Side-chain choices in a minibinder for a bacterial carboxypeptidase regulatory-like domain-containing protein

The starting design is a 73-residue minibinder that lays two of its strands against strands of its target, a bacterial carboxypeptidase regulatory-like domain-containing protein. Nothing here is measured: every structure and effect comes from a prediction model.

Target sequence: MPSQPPASLVVDGPLPDQLAMGLVVIRYRAENLRIVPVYGPAALDVSPRIGHIHVTVDDAPWHWADGSGDPLIIQGLPPGPHKVLVQLADPTHKVIDSKTVDLVITTQGGHH

Starting design: SNDPTILRVEVIRIRKGPDGNPERDVRLVIVTFRQPDGRIFTIVFIMRGPARRYRVEVDEDDGRLFIFVTPLQ

Predicted complex (target, then binder):
Amino acid sequence: MPSQPPASLVVDGPLPDQLAMGLVVIRYRAENLRIVPVYGPAALDVSPRIGHIHVTVDDAPWHWADGSGDPLIIQGLPPGPHKVLVQLADPTHKVIDSKTVDLVITTQGGHH
Amino acid sequence: SNDPTILRVEVIRIRKGPDGNPERDVRLVIVTFRQPDGRIFTIVFIMRGPARRYRVEVDEDDGRLFIFVTPLQ
Repeated sequence: MPSQPPASLVVDGPLPDQLAMGLVVIRYRAENLRIVPVYGPAALDVSPRIGHIHVTVDDAPWHWADGSGDPLIIQGLPPGPHKVLVQLADPTHKVIDSKTVDLVITTQGGHH
Repeated sequence: SNDPTILRVEVIRIRKGPDGNPERDVRLVIVTFRQPDGRIFTIVFIMRGPARRYRVEVDEDDGRLFIFVTPLQ
């Protein structure tokens, strides 16, 4: 398919009010790709292109997939600096683009 | 090994679909994990559609573990 513009990922910084409470809420979107929870090699034939994201916290050896398009929500990170890697992937989990969100949890949030 | 342990999966409907249409229901699937070092954290998946139950799966892709949530019939 000539002339399709490249797909790319846009990731916002965490919502500040929620972050101050210890709750990580990160909005994202894809350009030139639809985020949907559909997987497998047959899905590569869908037009316009579809895919999902992979999320890794603090370089963990595992990640999770999210095809909802709704904001990422992560709870329970300890105080201190953290890194959230968000990767745009095709339906076979091949990575197309990536962004890293750096954030700091300053307290246990609403714990005290 | 370095695999996380799933401690709890909760499913909460936070929005009913308009006119009773379950295709528009919105649920949170709240998954709590324990890491090998004892740390615990929670991931919230936002799921749309009529499924009331979900499976949390661990699979391997290109040498990395990944977790995804699929509806049960």

Binder strand 3 forms backbone hydrogen bonds with target Ile73 and Gln75, and strand 5 does so with target His63 and Ala65. Nonpolar binder side chains cover target Trp62 and Trp64, while binder Arg48 forms a salt bridge with target Asp70. Each mutant is built on and compared with the working design, the best so far.

Binder Phe33, in strand 2, has no lasting contact with the target. Is the effect of F33L on predicted affinity positive, negative, or null?

Prediction: Strongly positive. Leu33 rests against target Trp62, as does binder Pro36, and binder Phe41 reaches target Val57 and Trp64. The smaller side chain may let this whole patch settle closer. F33L joins the working design.

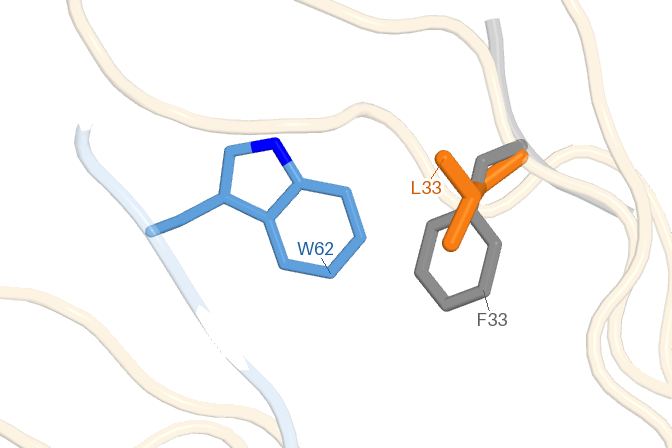
F33L beside target Trp62, with the old side chain gray, the new one orange and the target's residues blue. Only one of the repeated predictions is pictured each time, with dashes for its possible hydrogen bonds; only those that persist from model to model count as bonds in the text.

Binder Leu33 now touches target Trp62. Is the L33Q mutant expected to bind better than the working design?

Prediction: No, far worse. No reliable bound arrangement emerges, so there are no contacts to read. A polar amide probably suits this nonpolar patch poorly. Leu33 stays.

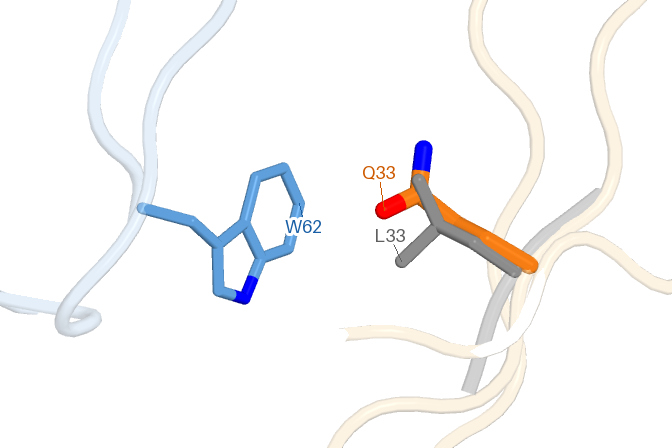
L33Q beside target Trp62.

Binder Ile67, in strand 5, lies against target Trp62 and Trp64, with backbone bonds to His63 and Ala65. I67L would impair modelled recognition of the target: true?

Prediction: Not true; recognition improves greatly. Leu67 keeps the same partners, while binder Phe66 gains target His54, and binder Phe68 gains target Ala65 and His93. Moving the side chain's branch away from the backbone may seat strand 5 better. I67L is kept.

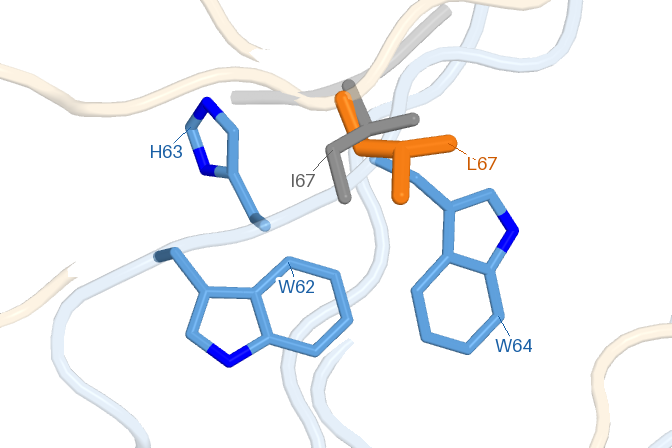
I67L with target Trp62, His63 and Trp64.

Binder Phe68, in strand 5, leans on target Ala65 and His93. What is the computed binding outcome of F68N?

Prediction: A reduction. Asn68 holds no steady contact, and although binder Phe66 picks up target Ala65, that apparently fails to replace the lost ring. Phe68 stays.

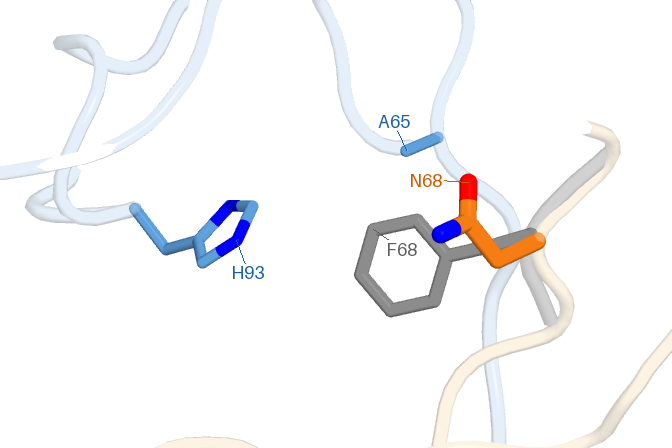
F68N with target Ala65 and His93.

Binder Thr42, in strand 3, touches target Gln75 and pairs with its backbone. Is predicted binding enhanced by T42H?

Prediction: No, diminished. His42 keeps both interactions, and binder Arg64 adds a hydrogen bond to the backbone of target Ala60, so the contacts do not explain the loss. Thr42 stays.

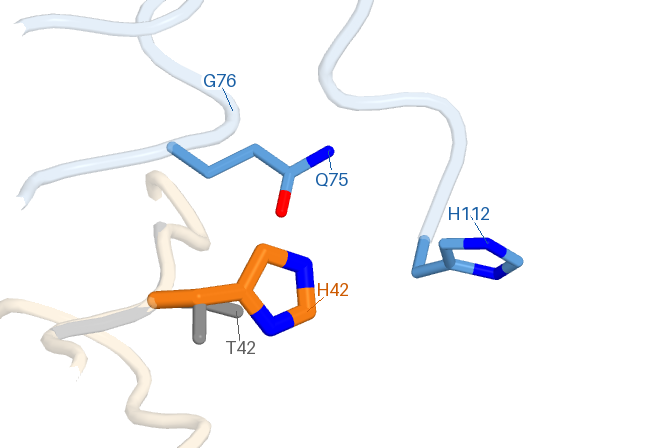
T42H with target Gln75, Gly76 and His112.

T42A shortens that same binder threonine beside target Gln75. Is its effect on modelled affinity positive, negative, or null?

Prediction: Null. Ala42 retains the contact and the backbone bond. Threonine's hydroxyl seems dispensable, though histidine shows that not every replacement is tolerated. The working design is unchanged.

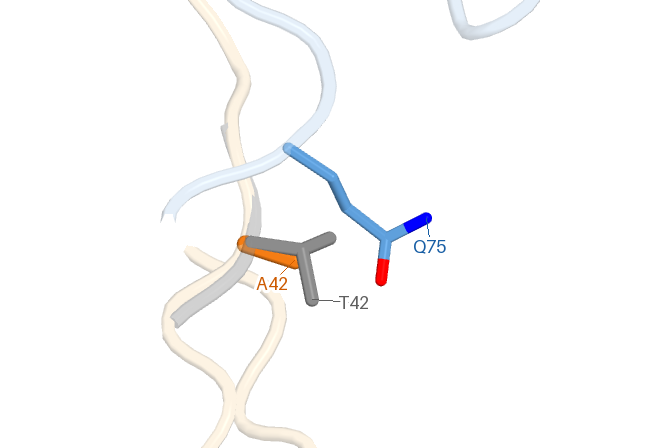
T42A beside target Gln75.

Binder Ile43, in strand 3, sits against target Trp62 and Trp64. Is the I43T mutant expected to be the better binder?

Prediction: No, it is much poorer. Thr43 keeps target Trp64 and hydrogen-bonds to the backbone of target Ile73, but leaves Trp62. Binder Arg64 also loses its bond to target His63. The new polar bond probably cannot repay the loss of nonpolar bulk. Ile43 stays.

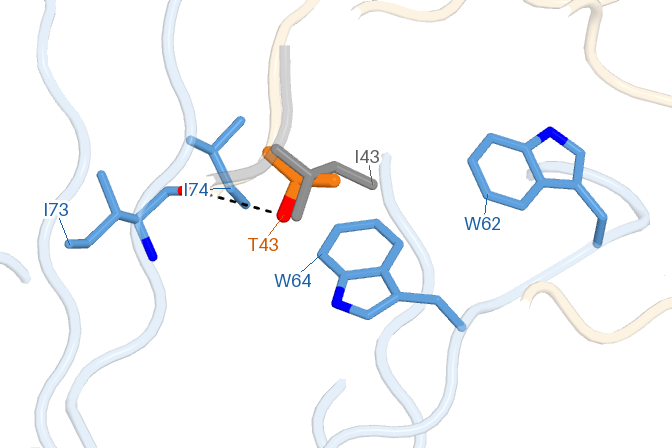
I43T with target Trp62, Trp64, Ile73 and Ile74.

Binder Phe41, in strand 3, nestles among target Val57, Trp62, Trp64, Ile74 and Leu77. F41Y would impair predicted recognition: true?

Prediction: Not true; recognition stays steady. Tyr41 gives up both tryptophans, keeps the other partners and adds target Gly76, suggesting that either aromatic ring can serve. Phe41 is retained.

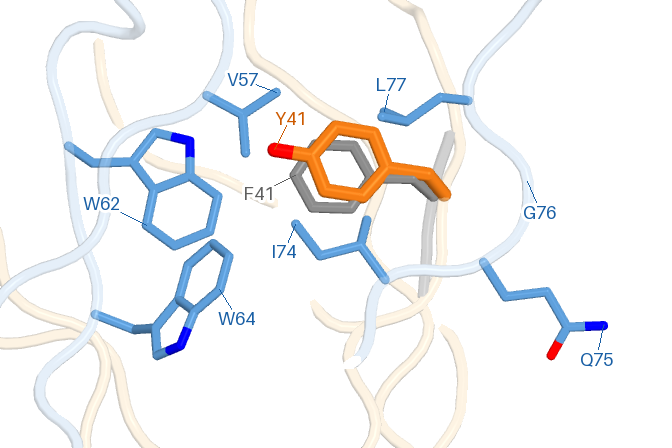
F41Y with target Val57, Trp62, Trp64, Ile74, Gly76 and Leu77.

Binder Leu65, in strand 5, contacts target Trp62 and pairs with the backbone of target His63. What is the modelled binding outcome of L65P?

Prediction: An improvement. Pro65 keeps both interactions; proline lacks a backbone NH, but its carbonyl can still accept a hydrogen bond. Binder Ile43, Phe66 and Phe68 lose target Trp62, His54 and Ala65, respectively, so added contact cannot explain the gain. The ring may hold the backbone in a favorable shape. L65P is carried forward.

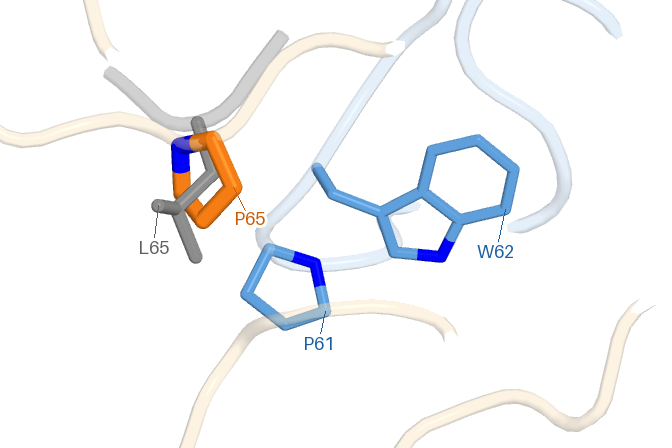
L65P with target Pro61 and Trp62.

Binder Gln35, in strand 2, only grazes target Ala60 and Trp62. Is computed binding enhanced by Q35M?

Prediction: No, greatly diminished. Met35 and binder Ile43 now press on target Trp62, while binder Leu67 loses it. Methionine may disturb the existing fit around that ring. Gln35 stays.

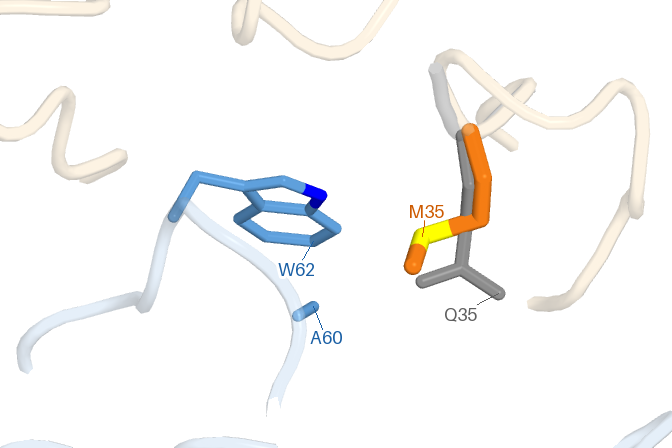
Q35M with target Ala60 and Trp62.

L33F returns binder Leu33, which touches target Trp62, to its starting identity. Is the effect on predicted affinity positive, negative, or null?

Prediction: Strongly negative. In this background Phe33 also touches target Trp62, so contact alone does not explain the drop. Together with the glutamine mutant, this suggests that both leucine's shape and its nonpolar character matter. Leu33 stays.

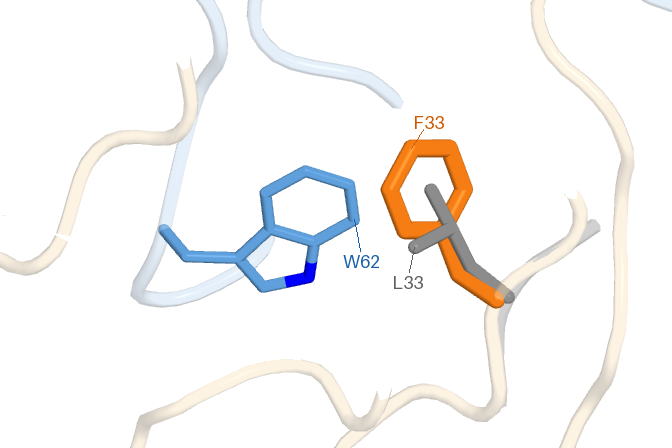
L33F beside target Trp62.

Binder Val44, in strand 3, meets target Ile73 through packing and backbone pairing. Is the V44I mutant expected to outdo the working design?

Prediction: No, they are on par. Ile44 interacts in the same way, plausibly because both residues are branched, nonpolar and comfortable in strands. Val44 is retained.

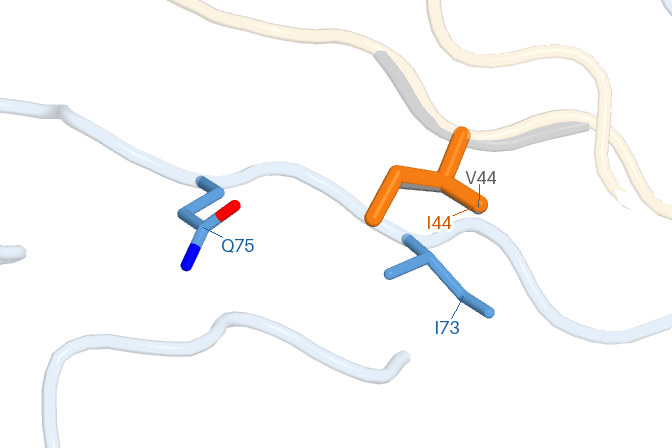
V44I with target Ile73 and Gln75.

Binder Arg39, in strand 3, just brushes target Pro78. R39S would impair modelled recognition: true?

Prediction: Not true; recognition holds steady. Ser39 makes no persistent contact, so the long, charged side chain seems to contribute little here. The mutation is not carried forward.

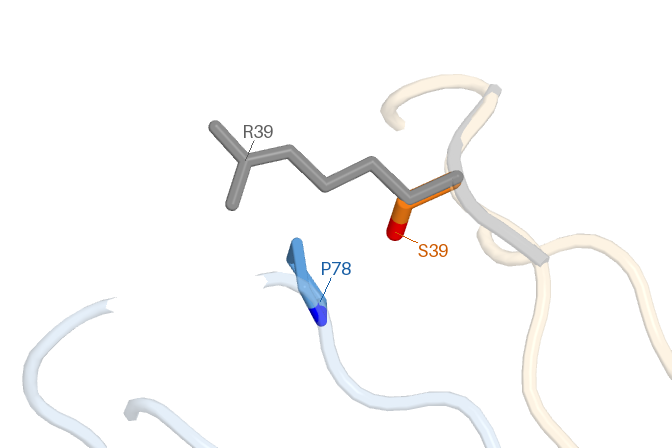
R39S beside target Pro78.

In the working design, binder Ile43 lies against target Trp64. What is the predicted binding outcome of I43K?

Prediction: A large reduction. The binder no longer finds a dependable position on the target. Burying a charge beside the tryptophan is probably costly, and like threonine, lysine points to a need for nonpolar bulk here. Ile43 stays.

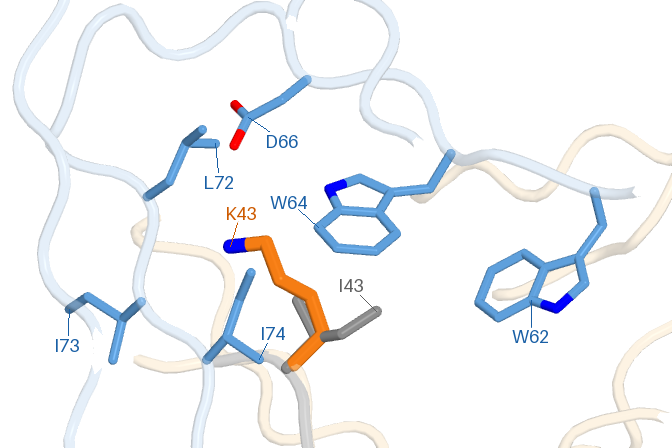
I43K with target Trp62, Trp64, Asp66, Leu72, Ile73 and Ile74.

Binder Phe66, in strand 5, rests on target His63 and His93. Is computed binding enhanced by F66L?

Prediction: No, essentially unaltered. Leu66 keeps both histidines and adds target His54, Trp64 and Ala65. Binder Ile43 and Arg64 gain interactions with target Trp62, while binder Pro36 loses target Pro61. Touching more residues need not make a better design. Phe66 stays.

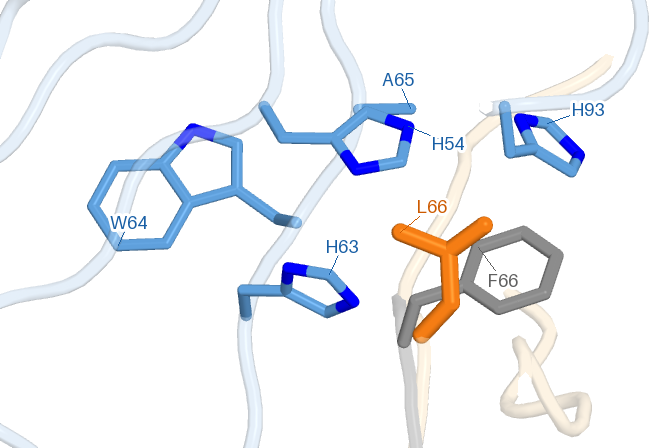
F66L with target His54, His63, Trp64, Ala65 and His93.

F66D puts an acid in place of that same binder ring beside target His63 and His93. Is its effect on modelled affinity positive, negative, or null?

Prediction: Null. Asp66 loses target His93 but still touches His63, and it hydrogen-bonds to that histidine and to the backbone of target Ala65. Binder Asp61 also reaches target His63. Polar bonds may offset the lost packing. Phe66 is retained.

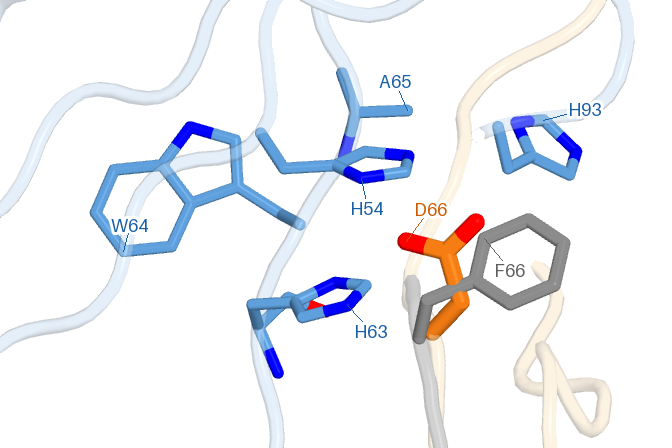
F66D with target His54, His63, Trp64, Ala65 and His93.

The best design overall carries F33L+L65P+I67L. It is predicted to bind far better than the starting design, and its interface is modelled with confidence.

Final design: SNDPTILRVEVIRIRKGPDGNPERDVRLVIVTLRQPDGRIFTIVFIMRGPARRYRVEVDEDDGRPFLFVTPLQ

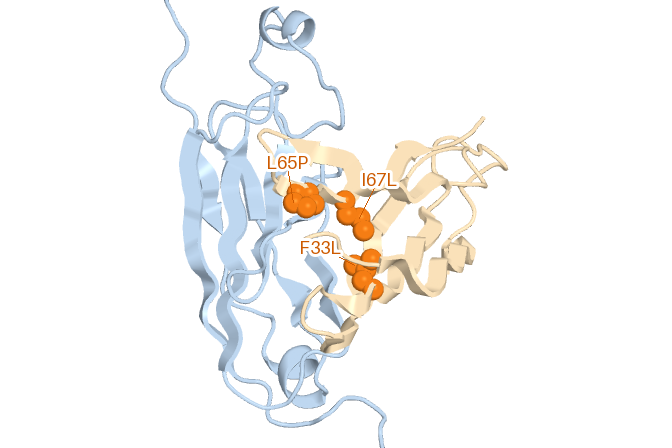
The final complex, with the target pale blue, the binder pale orange and the side chains of F33L+L65P+I67L as orange spheres.

The predictions favor a binder that pairs two strands with the target's backbone and fits nonpolar side chains around target Trp62 and Trp64. That patch is best served by leucine at binder positions 33 and 67, isoleucine at 43, proline at 65 and an aromatic ring at 41. Shape appears to matter, since phenylalanine at 33 and isoleucine at 67 fare much worse than leucine.

Elsewhere on the binder, the predictions accept threonine or alanine at 42 and valine or isoleucine at 44, and they leave latitude at 39 and 66. Binder Phe45, Ile46 and Arg48 remain in the interface, but their importance is untested. The choices they disfavor are polar or charged side chains at 33 and 43, methionine at 35, histidine at 42 and asparagine at 68.